The target is the Holliday junction branch migration complex subunit RuvA from Acidovorax sp.

Target sequence: MIGKLTGTLLEKNPPEVLVDCHGVGYEVQVSMSTFYNLPAVGERVSLLTQFIVREDAQLLYGFGTAQERQAFRELIKISGVGPRTALSILSGMGVADLAQAVSLQEAGRLVKVPGIGKKTAERLLLELKGKLGADVGVRAHAANDNQADILQALLALGYNDKEAAAALKALPADVGVSEGIKLALKSLSK

Starting minibinder sequence: GREELERYEREMKERYGEDFDEFERLFEEYMNRNYPGMSDRDYLQFMRFEFRNFLEEQRRARQ

In silico complex, binder last:
Amino acid sequence: MIGKLTGTLLEKNPPEVLVDCHGVGYEVQVSMSTFYNLPAVGERVSLLTQFIVREDAQLLYGFGTAQERQAFRELIKISGVGPRTALSILSGMGVADLAQAVSLQEAGRLVKVPGIGKKTAERLLLELKGKLGADVGVRAHAANDNQADILQALLALGYNDKEAAAALKALPADVGVSEGIKLALKSLSK
Amino acid sequence: GREELERYEREMKERYGEDFDEFERLFEEYMNRNYPGMSDRDYLQFMRFEFRNFLEEQRRARQ
């Protein structure tokens, strides 16, 4: 239903944020990995969302990347894994590390997430096998999710992989997505 | 900040005992590995959230 929110970040109260979209404040729960990369309060933010409606609740979960939202969607399909547990997994590992652990069948990495026992870890490995995209695993070596998003934006604008990769190497490691795209485009226009 | 975190830790230790000690060890390990430099305020808020999940998982596991 609600798939994306773009607005002003009003509050950070982990795991929840408040996003103002033209006078409507949305409460959105996020993973630690998404939270860690959010801008300062008062800045513009865009979150991909998963809207979950239950008899007693209407809940928004927010993500910095499509890969993270897709991983969340796969996780909540698993018996015994609800949205809170899915956020905890993504907080402890991020999508790239989760994909790698699944590919290599490393239950030991999953049990290190607080609240994930051996039985749940084994179920995760079984149920997620082949469900997380191969390109997510290839991007496990990327410096951070912002660089991955910047890369996808440059490719969408029509730059080839060689040009986009060169522009990414020139960027500060902690640059935000919006600023990074601007700097990369400036670099590419020379 | 730091005082609030220490107060929470003391309160949870008193109320939940060894369950909190086990959680805290795991939580500290993965926070130090994955999110170095997180403010004490944000650290505490995530600790509250994750400890509730930890308790719920233990409640299910007892059966």
């Amino acid at each position: 239903m609600i798939g994306k929110l773009t607005g002003t970040l009003l509050e950070k109260n982990p795991p929840e944020v408040l996003v103002d979209c033209h006078g409507v404040g949305y409460e959105v729960q996020v993973s630690m990995s998404t939270f860690y990369n959010l801008p300062a309060v008062g800045e513009r933010v865009s979150l991909l969302t998963q809207f979950i409606v239950r008899e007693d609740a209407q809940l928004l979960y927010g993500f910095g990347t499509a890969q993270e939202r897709q991983a969340f969607r796969e996780l909540i399909k698993i018996s015994g894994v609800g949205p809170r547990t899915a956020l905890s997994i993504l907080s402890g590992m991020g999508v790239a590390d989760l994909a790698q652990a699944v590919s290599l069948q490393e239950a030991g990495r999953l049990v290190k997430v607080p609240g994930i026992g051996k039985k749940t870890a084994e179920r995760l490995l079984l149920e997620l096998k082949g469900k997380l995209g191969a390109d997510v695993g290839v991007r496990a070596h990327a410096a951070n999710d912002n660089q991955a998003d910047i890369l996808q934006a440059l490719l969408a604008l029509g730059y080839n992989d060689k040009e986009a990769a060169a522009a990414l190497k020139a960027l500060p490691a902690d640059v935000g997505v919006s600023e990074g795209i601007k700097l990369a485009l400036k670099s590419l226009s020379k | 900040g730091r005082e609030e975190l220490e107060r929470y830790e003391r309160e949870m230790k008193e109320r939940y005992g060894e369950d909190f000690d086990e959680f805290e060890r795991l939580f500290e390990e993965y926070m130090n590995r994955n999110y170095p430099g997180m403010s004490d305020r944000d650290y505490l808020q995530f600790m509250r959230f994750e400890f509730r999940n930890f308790l719920e998982e233990q409640r299910r596991a007892r059966q």

All structures and outcomes here come from computation, and none has been measured in the lab.

The first variant makes the mutation E57M in helix 3 of the starting binder, our initial template. That template has no reliable placement on RuvA, so E57 has no contacts to describe. The calculation rates the two about equally. The variant cannot be placed with confidence either, and the template stays.

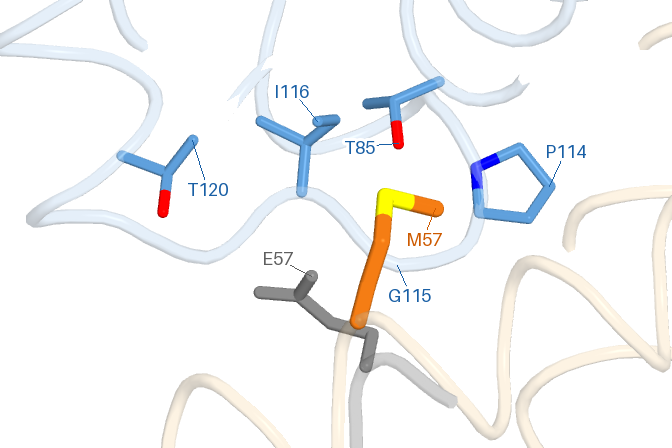
E57M near target T85, P114 and G115, with the old side chain in gray, the new one in orange and target residues in blue. These views use one predicted model apiece and draw its polar contacts as dashes; only those that persist from model to model count as bonds in the text.

Next come L26Y in helix 2 and R52Q and N53S in helix 3, all at positions with no known partners. By the model, binding is about as likely as before. The binder still lacks a dependable pose, and none of these mutations is kept.

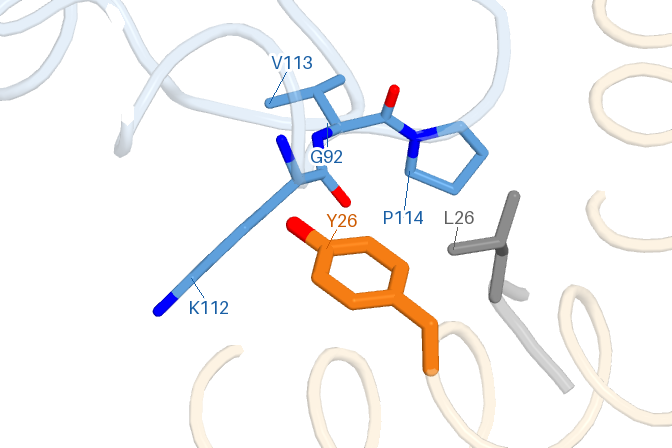
L26Y beside target G92, K112, V113 and P114.

N53V replaces the same polar asparagine, still without assigned contacts, with a small branched hydrophobic residue. This variant is favored by the calculation and becomes the template. The binder now takes a defined position, with V53 resting against target R84 and S88. Valine probably suits the nonpolar stem of that arginine better than asparagine or serine does.

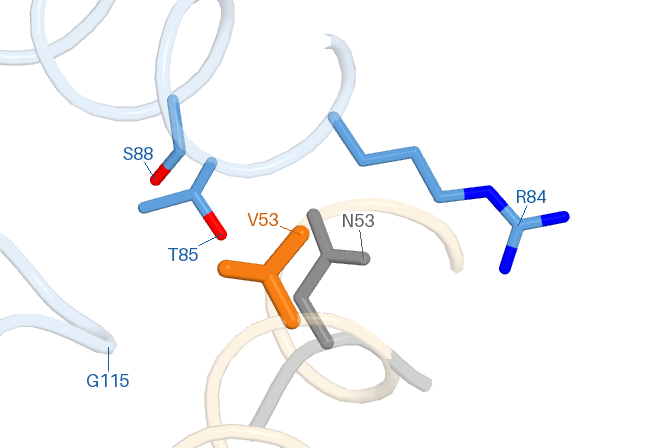
N53V among target R84, T85, S88 and G115.

Q45Y puts an aromatic ring on helix 3 where glutamine lies against target P14. The model sees little difference, so Q45 stays. The tyrosine reaches target N13 as well as P14, but binder R41 loses its hydrogen bonds to target K12 and N13, and binder R60 its bond to target G80. The gains and losses may cancel.

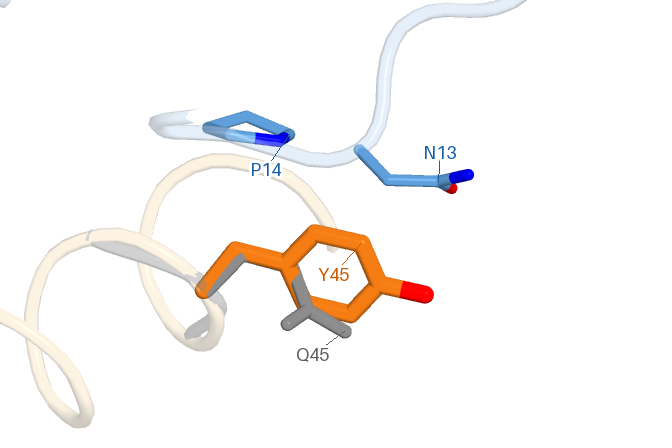
Q45Y next to target N13 and P14.

Y35L changes a binder loop residue that nestles against target M32, S33 and Y36 and hydrogen bonds to the backbone of target S33 and S91. The calculation strongly disfavors it, and no trustworthy pose remains. Leucine is hydrophobic but has neither the broad ring nor the hydroxyl, which suggests that tyrosine anchors the loop by combining packing with hydrogen bonding.

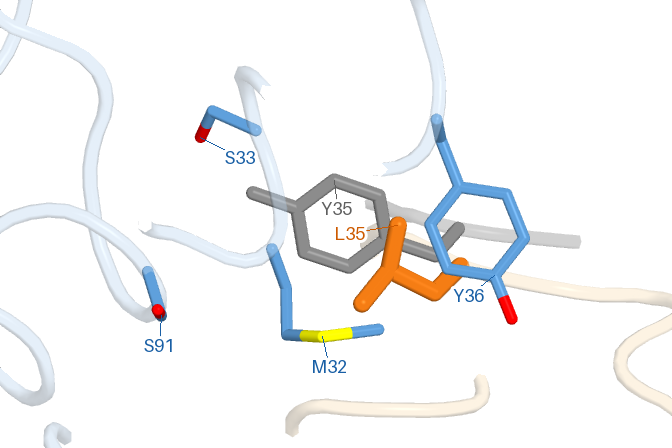
Y35L with target M32, S33, Y36 and S91.

Q45G, E57M and R59A all fall in helix 3. Q45 touches target P14, E57 hydrogen bonds to target T85 and T120 and lies against G115, and R59 has no lasting partner. The model finds this combination more likely to bind, making it the new template. G45 only grazes target P14 and P15, M57 covers target T85, G115 and I116, and A59 stays free. Binder F54 also gains target P114. More nonpolar packing around that target loop may help, but E57M alone did nothing for the starting design, and no single mutation can take the credit.

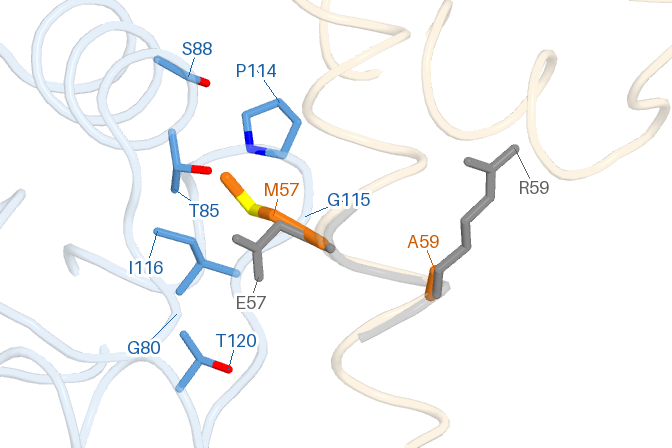
E57M and R59A, with target residues including T85, G115, I116 and T120.

R41Y, R52M and E56Y remove charges from helix 3. R41 hydrogen bonds to target N13 and the K12 backbone, R52 sits near the like charge of target R84, and E56 forms a salt bridge with that arginine. By the model, the variant is far less likely to bind. Its placement becomes uncertain, so losing the polar links plausibly costs more than relieving the repulsion could repay.

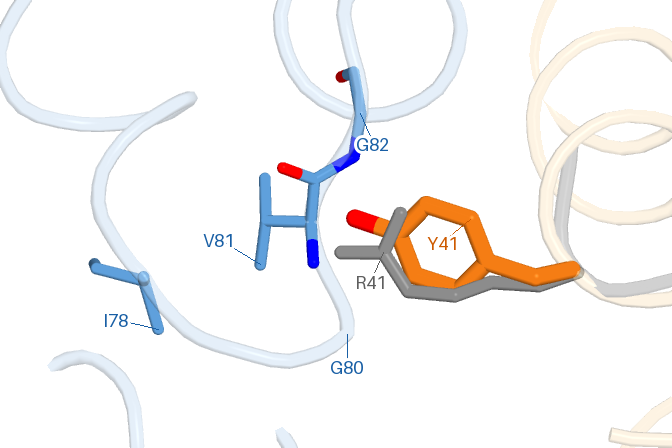
R41Y near target I78, G80, V81 and G82, with the old binder overlaid on the new pose.

K13R, Y30I and R60Q change one residue in each helix. K13 has no steady contact, Y30 lies against target G92, and R60 touches target G80 and hydrogen bonds to its backbone. The calculation strongly favors this set, and all three mutations enter the template. I30 now meets both G92 and P114 of the target, Q60 preserves the G80 interactions, and R13 remains unengaged. A better fit of the compact isoleucine is a reasonable guess, though this variant does not isolate it.

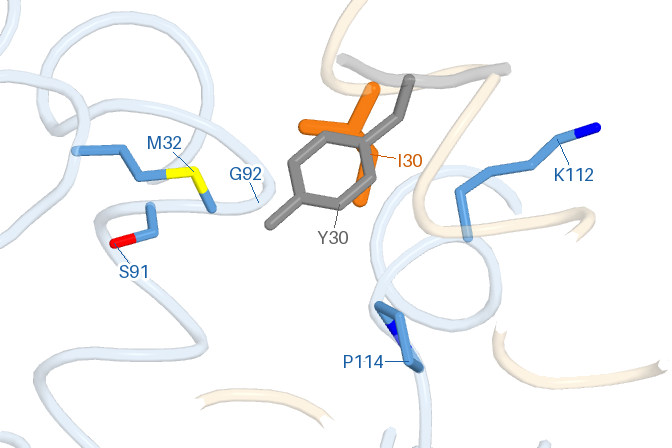
Y30I amid target M32, S91, G92, K112 and P114.

Another variant combines P36I, F49Q and E56I. In the binder loop, the P36 backbone hydrogen bonds to target Y36. On helix 3, F49 packs against target P15, R84 and L87, while E56 pairs with R84. The result is disfavored. I36 keeps the backbone bond, and Q49 touches P15 and hydrogen bonds to R84, but the L87 contact is gone and I56 finds no partner. The new hydrogen bond seems a poor trade for a ring and a salt bridge.

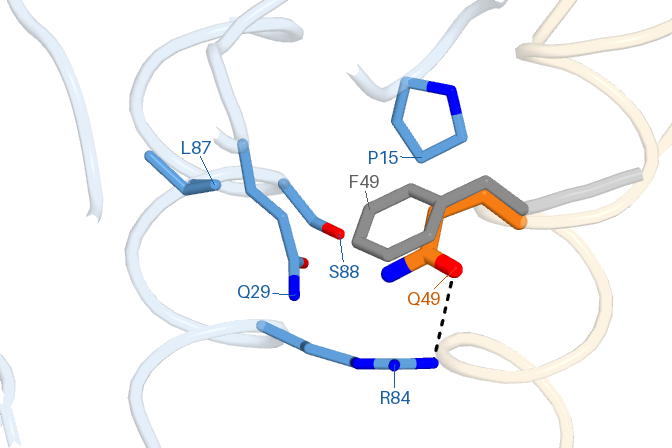
F49Q facing target P15, R84 and L87.

M57H alone replaces the methionine lying across target T85 and G115. The model judges binding less likely. Histidine keeps both contacts and adds hydrogen bonds to T85 and the G115 backbone, yet binder F54 loses target G115 and binder Q60 loses target G80. The rigid ring may satisfy its own partners at its neighbors' expense.

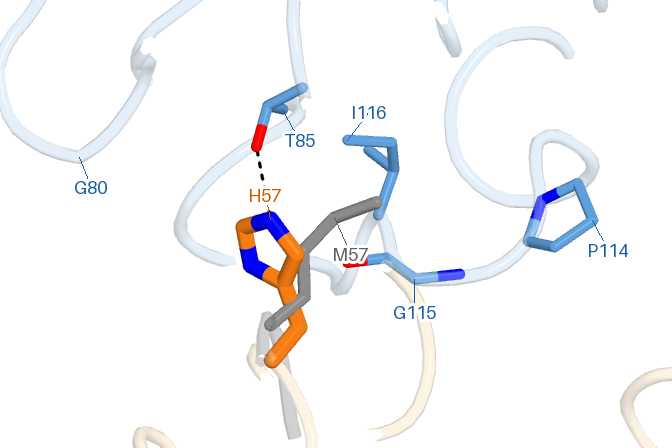
M57H alongside target G80, T85 and G115.

G45F, F46L and E50M rework the early turns of helix 3. G45 skims target P14 and P15, F46 is surrounded by target P14, P15, S31, M32 and F35, and E50 touches target M32 and hydrogen bonds to S88. The calculation disfavors the trio. On the target, F45 meets N13 and P14, and M50 spreads to S91 and P114 without the hydrogen bond, while L46 holds only P14 and M32. The added contacts probably cannot make up for a poorly filled pocket and a lost polar link.

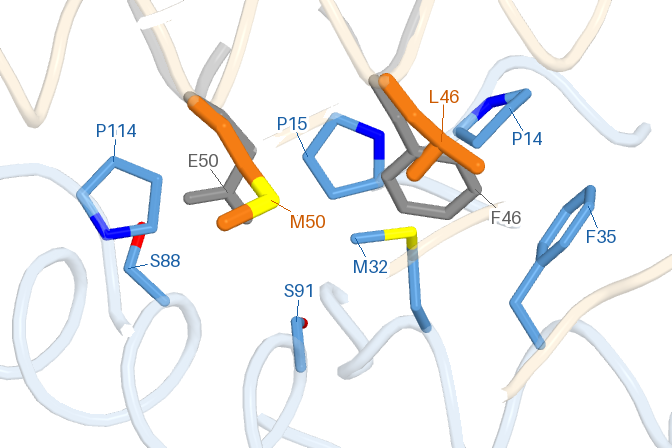
F46L and E50M with target residues including P14, M32, F35 and S88.

D42E lengthens an acidic side chain that touches target P14 and F35, while M57E and Q60R restore the starting residues beside target T85, G115 and G80. Predicted binding is essentially unchanged, and the template holds. All three keep their partners, and E57 adds a hydrogen bond to T85. Methionine at 57 and glutamine at 60 therefore look optional.

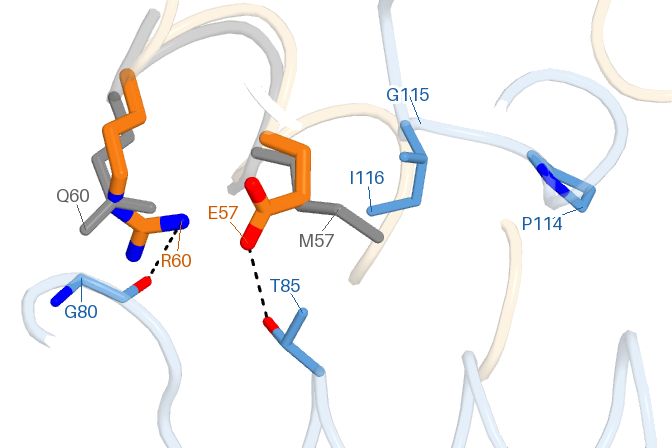
M57E and Q60R near target G80, T85 and G115.

D42E appears again with L26W and G45S. Binder L26 rests on target K112 and P114, D42 lies on target P14 and F35, and G45 brushes P14 and P15. This variant is less likely to bind, by the model. E42 keeps its contacts, S45 touches P14, and W26 reaches target G92, V113 and P114. Meanwhile, binder F23 loses P114, and binder I30 loses both G92 and P114, suggesting that the bulky tryptophan crowds them out.

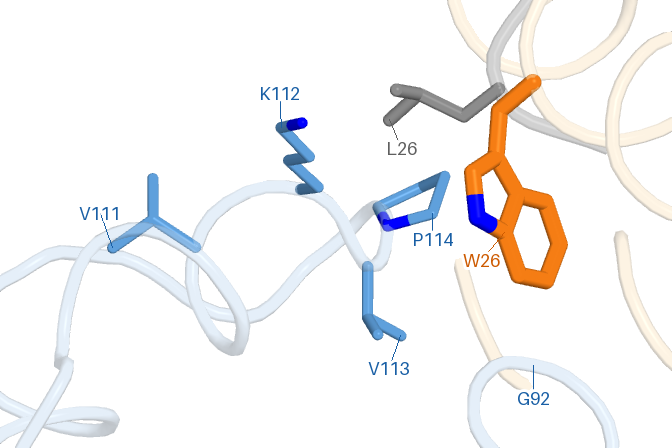
L26W against target G92 and the stretch from V111 to P114.

P36F, E50L and V53T alter the proline whose backbone bonds to target Y36, the glutamate at target M32 and S88, and the valine on target R84. The combination is disfavored by the calculation. F36 retains the backbone bond, L50 touches target S88 and S91, and T53 leaves R84 for target T85 and S88, taking over the hydrogen bond to S88. The template's arrangement, polar at 50 and nonpolar at 53, may fit this target helix better.

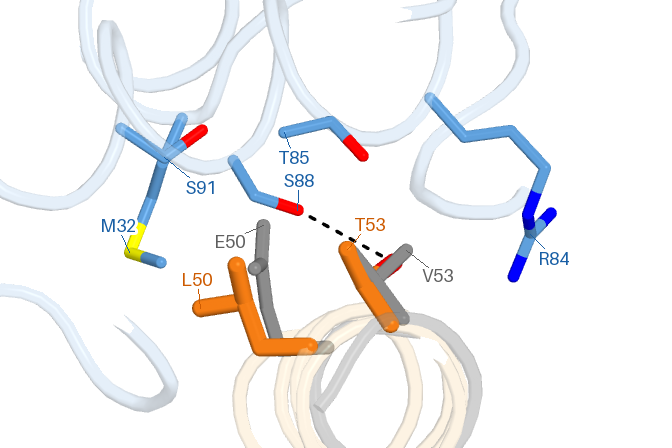
E50L and V53T by target M32, R84, T85, S88 and S91.

L26F, Y35S and F49D span the interface. L26 contacts target K112 and P114, Y35 sits among target M32, S33, Y36 and S91, and F49 covers target P15, R84 and L87. The model rates binding far less likely. F26 keeps the same partners, but S35 touches only target Y36. D49 retains P15 and forms a salt bridge to R84, while binder E56 loses its own. Stripping away the aromatic rings at 35 and 49 is the likely cost, in line with Y35L.

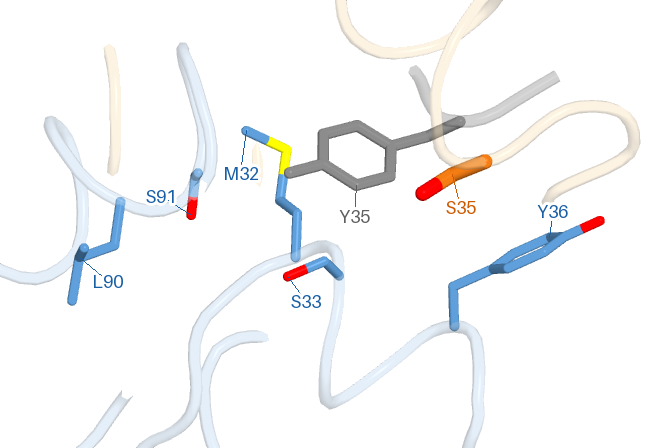
Y35S with target M32, S33, Y36, L90 and S91.

R13K and N32R change residues with no stable target contact, and Q60R changes the one bonded to the target G80 backbone. The calculation has no clear preference, so the template is retained, and R60 only brushes G80. Since positions 13 and 60 revert here with little effect, Y30I probably supplied most of the earlier large gain.

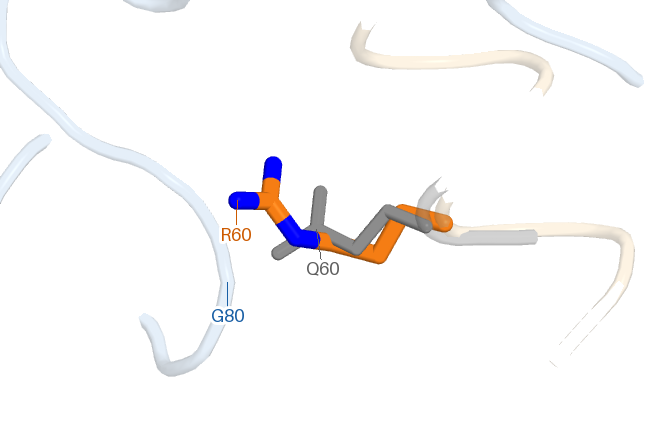
Q60R beside target G80.

I30S, F46E and F54L replace hydrophobic residues. I30 bridges target G92 and P114, F46 fills the pocket around target P14, M32 and F35, and F54 lies on target P114 and G115. The variant is heavily disfavored, and the model can no longer dock it reliably. A charge in the largely nonpolar pocket is a plausible cause, though the other mutations also remove packing surface.

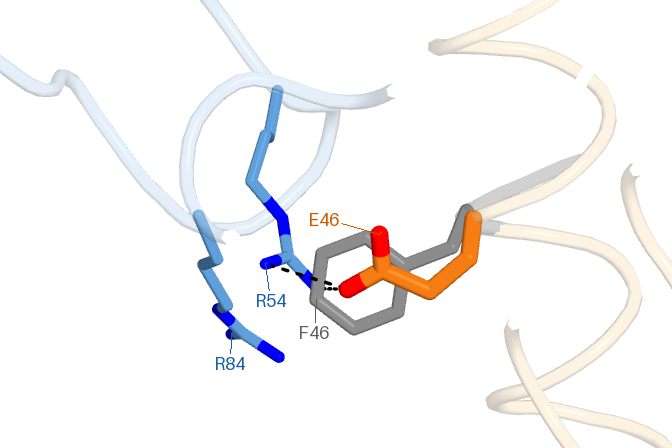
F46E with target R54 and R84, the old binder superimposed on the new pose.

I30F, E50D and F54Y are chemically closer substitutions. They affect the contacts of I30 with target G92 and P114, E50 with target M32 and S88, and F54 with target P114 and G115. By the model, binding becomes much less likely. The binder adopts a different pose, with F30 on target P15, E16 and Q29, D50 paired with target R84, and Y54 unengaged. The original fit seems sensitive to size and reach as well as chemical class.

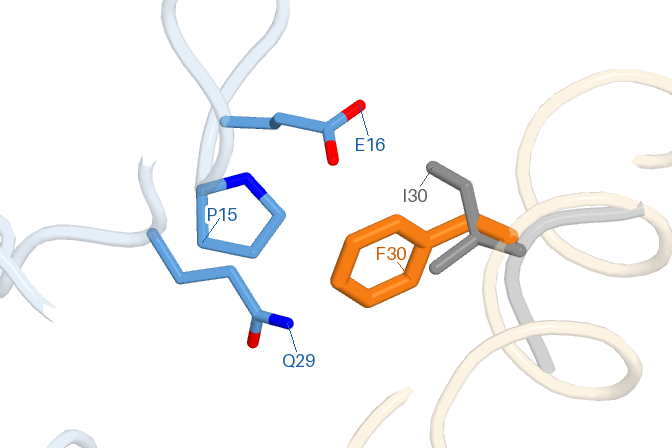
I30F near target P15, E16 and Q29, with the old binder aligned to the new pose.

L26V, I30S and M31V shorten side chains along helix 2, where L26 meets target K112 and P114, I30 meets target G92 and P114, and M31 meets target M32. The calculation disfavors this variant. V26 keeps only P114, S30 trades its packing for a hydrogen bond to the G92 backbone, and V31 scarcely reaches M32. The helix probably needs more nonpolar bulk to sit snugly.

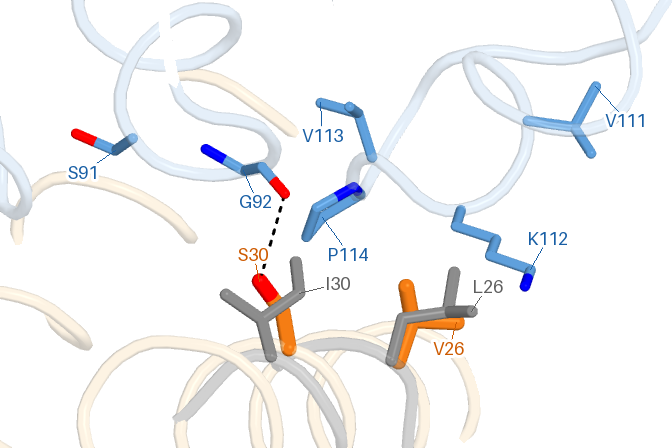
I30S and L26V with target residues including G92, K112 and P114.

The best design overall carries K13R, Y30I, Q45G, N53V, E57M, R59A and R60Q. It has a confidently predicted interface and, by the model, is far more likely to bind than the start.

Final sequence: GREELERYEREMRERYGEDFDEFERLFEEIMNRNYPGMSDRDYLGFMRFEFRVFLEMQAQARQ

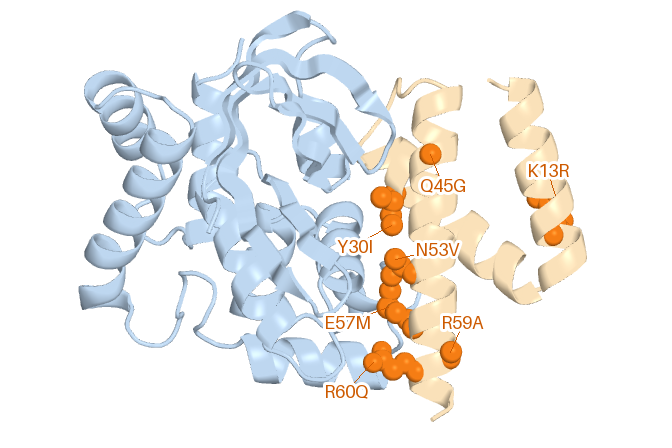
The whole final complex, with the target in pale blue, the binder in pale orange and side chains that differ from the start as orange spheres.

Against RuvA, the predictions favor aromatic anchors surrounded by well-sized hydrophobic residues. The clearest evidence is for binder Y35, which both packs and hydrogen bonds near target S33 and S91, and for a small nonpolar V53 against target R84. Combined mutations also support binder F46 in the pocket around target P14, M32 and F35, and binder F49 across target P15, R84 and L87. Around target P114, the preferred binder residues are L26, I30 and F54, and variants that enlarge or shrink them fare worse.

The favored designs also keep polar links from binder R41 to target K12 and N13, binder E50 to target S88, and binder E56 to target R84, although none is tested alone. Binder position 57 appears to accept methionine or glutamate better than histidine, and positions 13, 32 and 60 tolerate the swaps tried. The predictions argue against removing the aromatic anchors, placing charge in their pockets, or gaining a contact at one position by displacing its neighbors.